The target is an anti-sigma factor antagonist from Bacteroidota.

Target sequence: MAFEQHISELSGFPCFSWSGNLLEKNQINETLLKAEHYAAEGKTKWMFNLTALQHLNSSGLNALIQLLTKARNAGGEAVLFGLNTRTREILTMTKLVSIFKVVDCAEDAVEFLNSN

Starting minibinder sequence: SKTELLIRIYQYIFEAAEEFEEKYEEKIENGESDDKREIYDMVLDEMDLEEYAKNFDSPESRKLFKELAIILLDFFFGNN

In silico complex, binder last:
């Protein structure tokens, strides 16, 4: 399944929805550019909807960390939701859940970002 | 901070993972074994994770780097 990105806004927060297979760093180049654009506008609280993401390899995980680091460097926050079992497992095993805020659904993500 | 340390640790882990993947794919292409776990072990033996670990000052951070590197490499390459 080919990787696709869809960008929306939920309650004023950019929401990056990914689908398919994230296997190479260059697949998120458009996401990176859009995130930089949002940061320049002062929008630094981002949502990542991974509900339709099928596979994530080491390069894809690296790409995700780059995006979350970019949010933090801009003084903002990133929240992930819709993780499948494999993705949740690697984030837990690698202690990356201590860096990334993970919630179950979009509503919880909005509540977290409004409170933080 | 602990978050800054972990982010820096992952910067080096992904550098090691890139080197690992290159060596792994080369051995696959060369037909060095039919057993992917054997290829994983061969590449891991060729890697110098201790040299990567020297980028960190404390024994605790070096241990954490090596521990997380092995978890990540095994997760993505260990049973493919």
């Amino acid at each position: 399944m080919a990787f696709e990105q869809h960008i929306s806004e939920l309650s004023g927060f950019p929401c990056f929805s990914w689908s398919g297979n994230l296997l190479e760093k260059n697949q998120i180049n458009e996401t990176l550019l859009k995130a930089e654009h949002y940061a320049a506008e002062g929008k630094t609280k981002w949502m990542f909807n991974l509900t339709a993401l099928q596979h994530l390899n080491s390069s894809g995980l690296n790409a995700l960390i780059q995006l979350l680091t970019k949010a933090r460097n801009a003084g903002g926050e990133a929240v992930l939701f819709g993780l499948n079992t494999r993705t949740r497992e690697i984030l837990t095993m690698t202690k990356l859940v201590s860096i990334f805020k993970v919630v179950d659904c979009a509503e919880d993500a909005v509540e977290f970002l409004n409170s933080n | 901070s602990k978050t800054e340390l972990l982010i820096r640790i992952y910067q080096y882990i992904f550098e090691a993972a890139e080197e690992f993947e290159e060596k792994y794919e080369e051995k696959i292409e060369n037909g060095e074994s039919d057993d992917k776990r054997e290829i994983y072990d061969m590449v891991l033996d060729e890697m110098d994770l201790e040299e990567y670990a020297k980028n960190f000052d404390s024994p605790e951070s070096r241990k954490l780097f090596k521990e997380l590197a092995i978890i990540l490499l095994d997760f993505f390459f260990g049973n493919n």

All structures and effects on binding described here are computed estimates, untested by experiment.

The first candidate carries I7V and E21D. Ile7, in the binder's first helix, packs against target Ile99, while binder Glu21 only grazes target Ser59. In silico, affinity declines relative to the starting design, which remains the current lead. Val7 hardly reaches target Ile99, and Asp21 has no steady partner. Losing a carbon at position 7 probably loosens a hydrophobic contact.

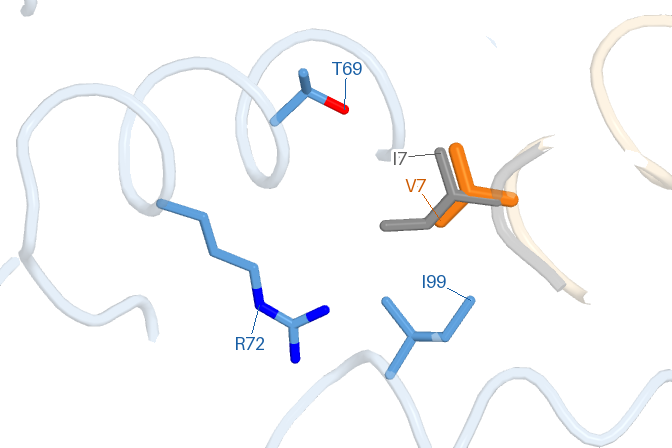
I7V beside target Thr69, Arg72 and Ile99, with the old side chain in gray, the new one in orange and target residues in blue. Only one of the repeated predictions is pictured each time, with dashes for its possible hydrogen bonds; some don't hold up in repeat predictions, and the text doesn't count them.

Next come E4D and F77Y. Binder Glu4 has no steady target contact, and Phe77, in the fourth helix, brushes target Ser58. With these edits, predicted affinity increases, and the candidate becomes the current lead. Asp4 lightly touches target Arg72, whose charge it complements, and Tyr77 still brushes target Ser58. Such faint contacts do not explain the gain.

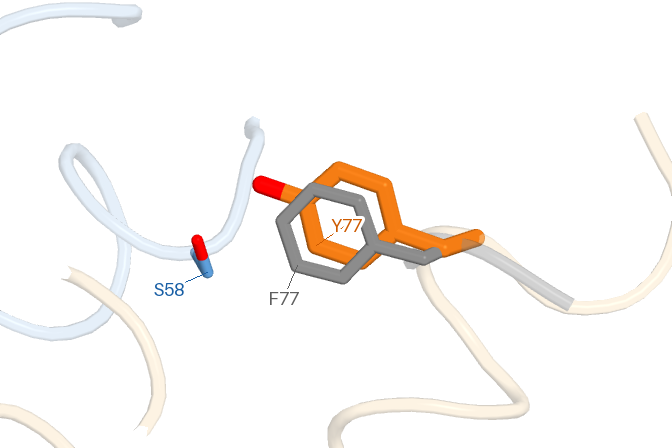
F77Y beside target Ser58.

F14L and M47I alter binder Phe14, which rests on target Leu61, Asn62 and Ile65, and Met47, a loop residue off the interface. The prediction is weaker binding, so both are dropped. Leu14 loses target Leu61, as does binder Phe76, although binder Tyr10 gains target Ile65. Ile47 makes no contact. Leucine seems to cover this patch less well than an aromatic ring.

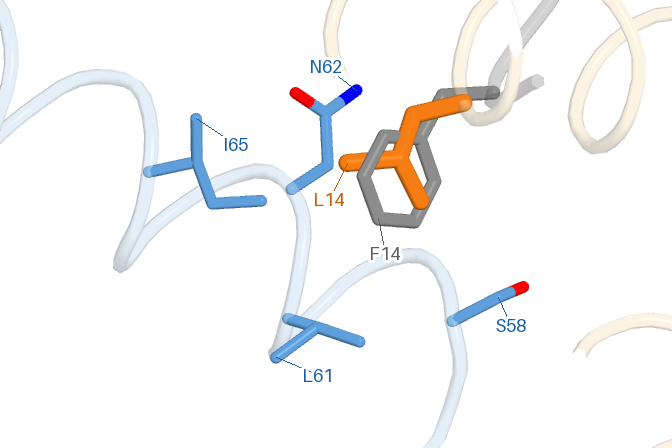
F14L with target Ser58, Leu61, Asn62 and Ile65.

Y10M is paired with K66Y. Binder Tyr10 packs against target Thr94 and Leu96 and hydrogen-bonds to the Thr94 backbone, whereas binder Lys66 has no steady partner. Modeled affinity improves, and both edits join the current lead. Met10 keeps the packing without the hydrogen bond, and Tyr66 stays off the target. Binder Leu6 gains target Leu96, while the fourth helix loses some packing on target Met93 and Lys95. Flexible methionine may fit better than a rigid ring, though its effect is not isolated.

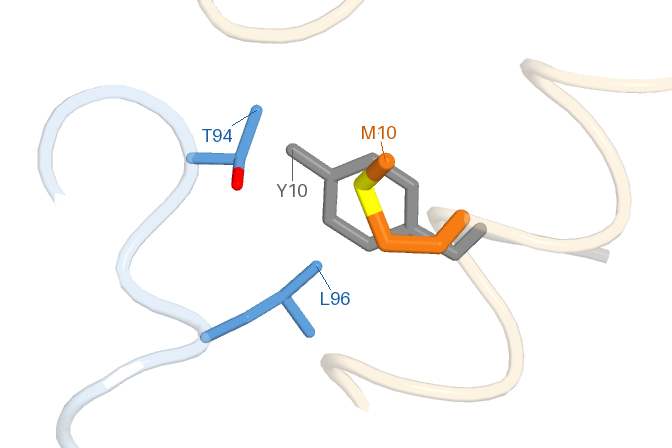
Y10M with target Thr94 and Leu96.

L68E and F75L both fall in the binder's fourth helix. Leu68 lies against target Thr94, and Phe75 spreads across target Arg86, Glu89 and Ile90, with a backbone hydrogen bond to Arg86. Predicted affinity falls sharply. Glu68 forms a salt bridge with target Lys95, and Leu75 keeps the hydrogen bond but packs only on target Met93. Binder Leu6 and Met10 also lose contacts. The new charge pair apparently cannot repay the lost packing.

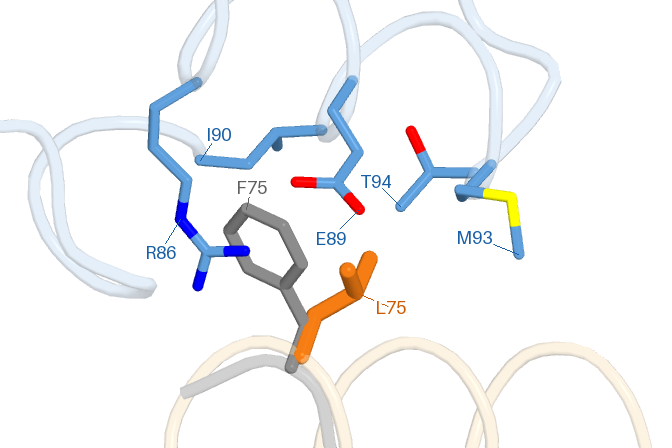
F75L with target Arg86, Glu89, Ile90, Met93 and Thr94.

M10F and D45K replace binder Met10, which contacts target Thr94 and Leu96, and Asp45, in the second helix away from the target. The computed result is weaker binding than the current lead. Phe10 keeps both partners and Lys45 finds none, but binder Leu6 loses target Leu96. That contact appeared when Tyr10 became methionine, suggesting that a ring here hinders its neighbor.

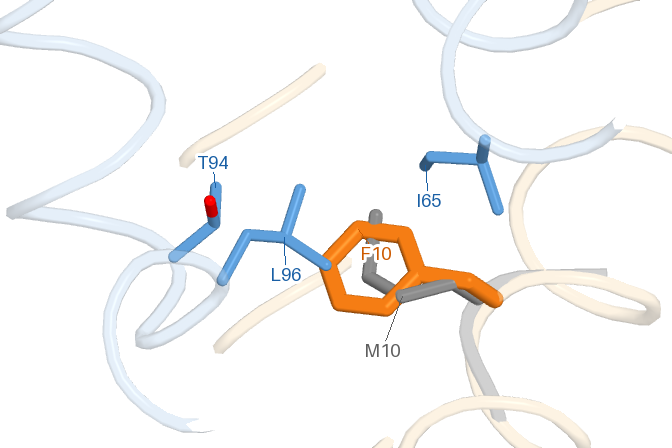
M10F with target Ile65, Thr94 and Leu96.

T3A changes only binder Thr3, which sits against target Arg72 and Ile99. In silico, affinity improves, making this candidate the current lead. Ala3 keeps target Ile99 and releases target Arg72. In this model, binder Asp4 forms a salt bridge with that arginine, and binder Ile7 packs against target Thr69, Ile99 and Phe100. The smaller side chain may let the helix settle more snugly.

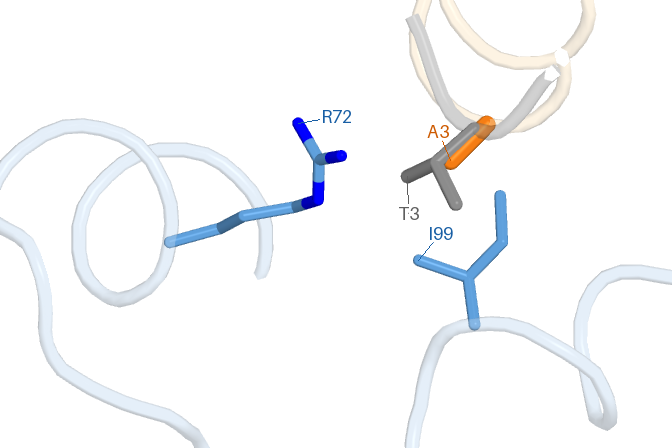
T3A with target Arg72 and Ile99.

Combining M10F with F14L moves the aromatic ring one helical turn. Beforehand, binder Met10 touches target Thr94 and Leu96, and binder Phe14 covers target Leu61, Asn62 and Ile65. Predicted affinity decreases greatly. Phe10 adds target Leu61 and Ile65, while Leu14 trades Ile65 for target Ser58. Binder Tyr77 gains a hydrogen bond to that serine, and binder Ile7 loses target Thr69. Despite the added contacts, the two positions do not seem interchangeable.

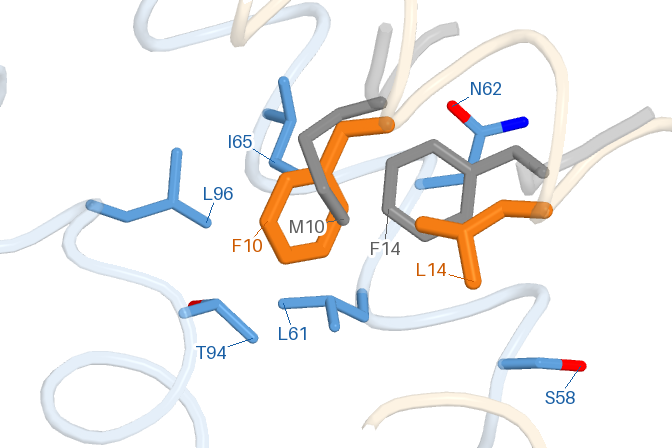
F14L and M10F with target Ser58, Leu61, Asn62, Ile65, Thr94 and Leu96.

F14L is then tried with L68V, shrinking both the binder's ring on target Leu61, Asn62 and Ile65 and its leucine on target Thr94. Binding is predicted to weaken. Leu14 again trades target Ile65 for Ser58, and Val68 loses steady contact. Binder Met10 and Gln11 pick up target Ile65, and Gln11 hydrogen-bonds to target Asn62, but binder Leu6 and Ile7 shed contacts. The smaller residues probably unsettle the fit.

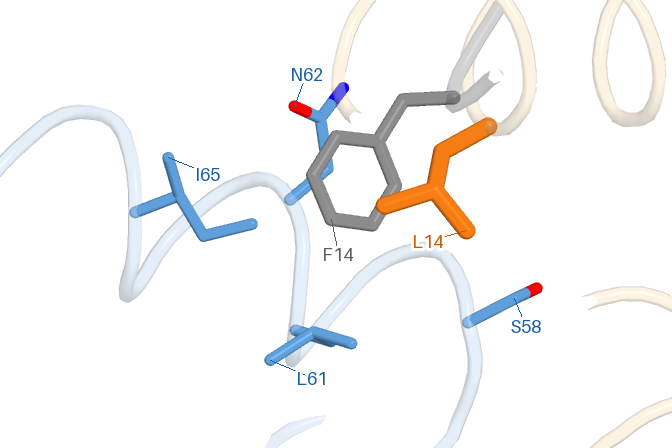
F14L with target Ser58, Leu61, Asn62 and Ile65.

D4E restores the original glutamate in place of binder Asp4, the salt-bridge partner of target Arg72. Modeled affinity is on par with the current lead, which is kept. Glu4 makes no steady contact, while binder Glu18 pairs with target Lys25. Either the Asp4 bridge contributes little, as is common for exposed charges, or the new one offsets its loss.

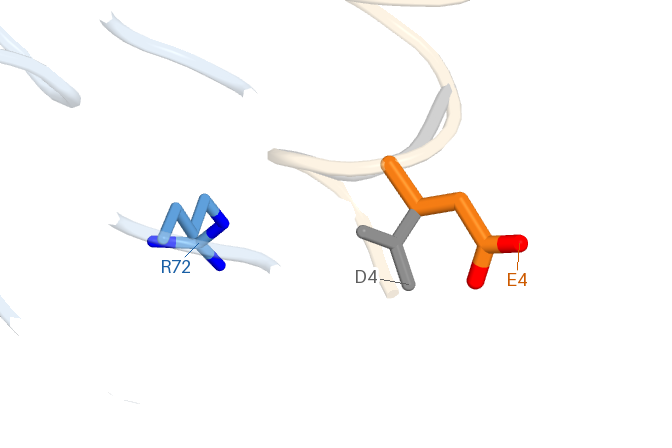
D4E beside target Arg72.

I7M and L72I involve binder Ile7, packed against target Thr69, Ile99 and Phe100, and binder Leu72, which skims target Ser58, Leu61 and Ile90. With these edits, predicted affinity drops steeply. Met7 contacts target Thr69 and Arg72, leaving Ile99 and Phe100. Binder Ile72 packs on target Thr94, which binder Met10 loses. As with valine at position 7, lost packing on target Ile99 is a plausible cause.

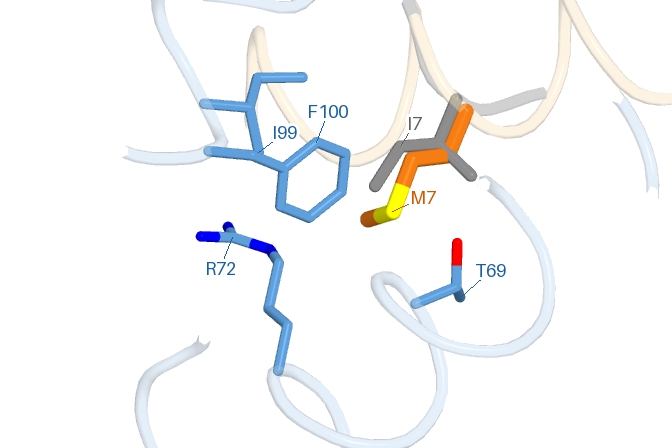
I7M with target Thr69, Arg72, Ile99 and Phe100.

E51K and L72V change binder Glu51, off the interface in the third helix, and the same lightly engaged Leu72. The prediction is essentially unchanged binding, so the current lead stays. Lys51 has no partner, and Val72 just grazes target Thr94. This tolerance hints that position 7 drove the previous decline, although valine and isoleucine need not behave alike.

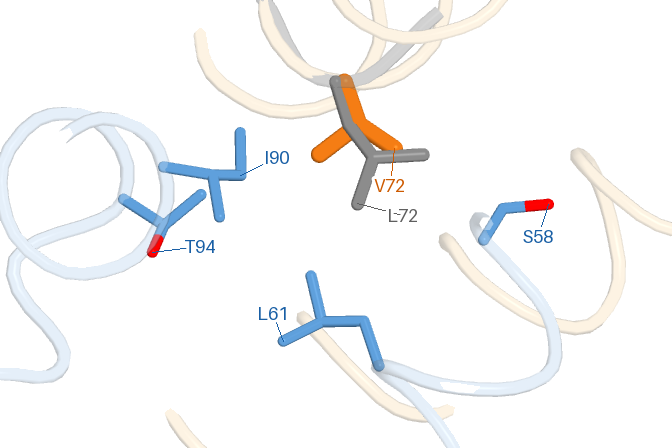
L72V with target Ser58, Leu61, Ile90 and Thr94.

L6D and F14V both lie in the first helix, where binder Leu6 contacts target Lys95, Leu96 and Ile99, and binder Phe14 covers target Leu61, Asn62 and Ile65. In silico, affinity declines drastically. No bound arrangement is modeled reliably, so new contacts cannot be assigned. Placing a charge against hydrophobic residues and removing a large ring could each be costly.

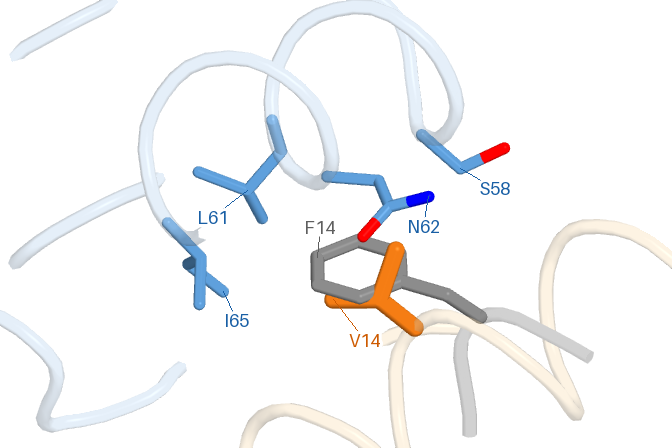
F14V with target Ser58, Leu61, Asn62 and Ile65.

L64Q and L68W replace binder leucines that rest on target Lys95 and Thr94, respectively. Predicted affinity decreases markedly. Gln64 loses contact, while Trp68 touches both target residues. Binder Leu6 loses target Lys95 and Leu96, and the Asp4 salt bridge gives way to one between binder Glu18 and target Lys25. The bulky indole may push the first helix out of place.

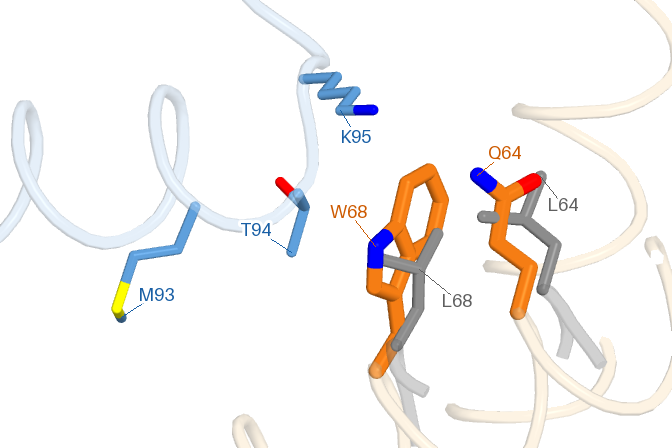
L68W and L64Q with target Met93, Thr94 and Lys95.

L68M and Y77Q alter binder Leu68, on target Thr94, and binder Tyr77, which brushes target Ser58. The computed result is much weaker binding. Met68 reaches target Thr94 and Leu96, binder Leu72 gains Thr94, and Gln77 has no steady partner. Meanwhile binder Leu6, Ile7 and Met10 lose target Leu96, Ile99 and Thr94, respectively. Methionine may intrude where the first helix packs, though losing the tyrosine could also matter.

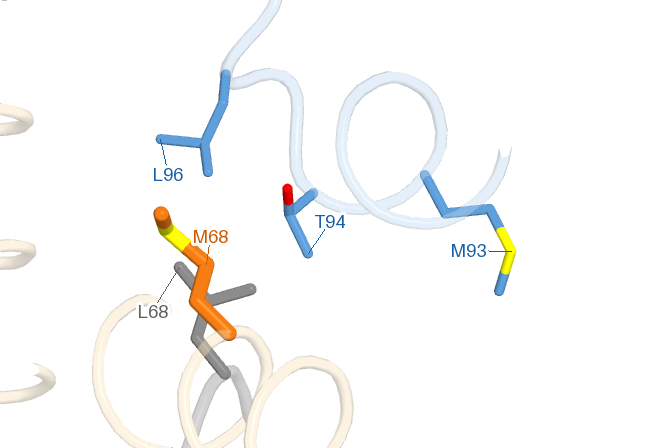
L68M with target Met93, Thr94 and Leu96.

F14Q and E18D replace binder Phe14, on target Leu61, Asn62 and Ile65, and binder Glu18, which just touches Asn62. Modeled affinity falls far below the current lead. Gln14 contacts target Lys25 and Asn62, and Asp18 forms a salt bridge with that lysine. Binder Met10 and Leu72 gain packing, while binder Leu6 loses target Leu96. Polar contacts seem a poor substitute for a ring covering target Leu61 and Ile65.

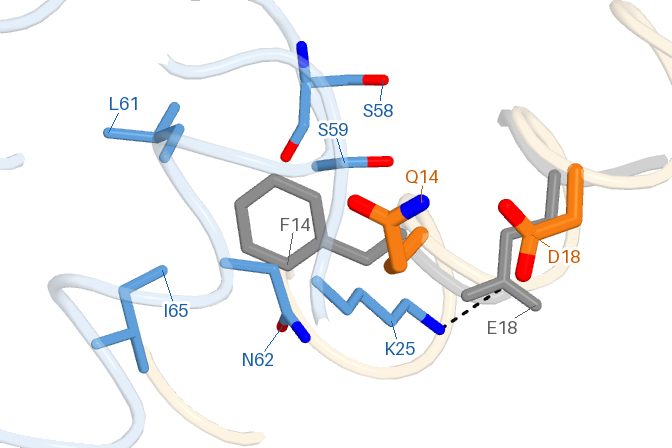
F14Q and E18D with target Lys25, Ser58, Ser59, Leu61, Asn62 and Ile65.

The best design overall carries T3A, E4D, Y10M, K66Y and F77Y. It is predicted to bind far better than the starting design, with a confidently modeled interface.

Final sequence: SKADLLIRIMQYIFEAAEEFEEKYEEKIENGESDDKREIYDMVLDEMDLEEYAKNFDSPESRKLFYELAIILLDFFYGNN

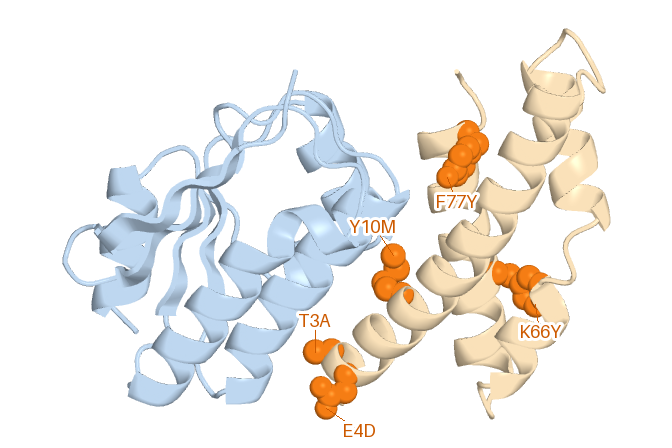
The final complex, with the target in pale blue, the binder in pale orange and side chains that differ from the start as orange spheres.

For this target, the predictions favor close hydrophobic packing from the binder's first and fourth helices. In the first, they favor small Ala3 beside target Ile99, Leu6 against target Lys95, Leu96 and Ile99, and branched Ile7 against target Thr69, Ile99 and Phe100. Further along, they favor flexible Met10 on target Thr94 and Leu96, and aromatic Phe14 over target Leu61, Asn62 and Ile65.

In the fourth helix, they favor keeping Leu64 and Leu68 against target Lys95 and Thr94, and Phe75 across target Arg86, Glu89 and Ile90. Binder Ile71, on target Met93, and Phe76, on target Asn57, Ser58, Leu61 and Ile90, complete the surface but were never varied. Binder position 4 accepts either acidic residue, and position 72 tolerates valine.

Most edits came in pairs, so individual preferences remain inferences. Even so, the predictions argue against a ring at binder position 10, a smaller or polar residue at 14, a charge at 6, and replacing Ile7 or Leu68. They also discourage trading hydrophobic packing for salt bridges, or adding a contact that dislodges the first helix from target Thr94, Leu96 and Ile99.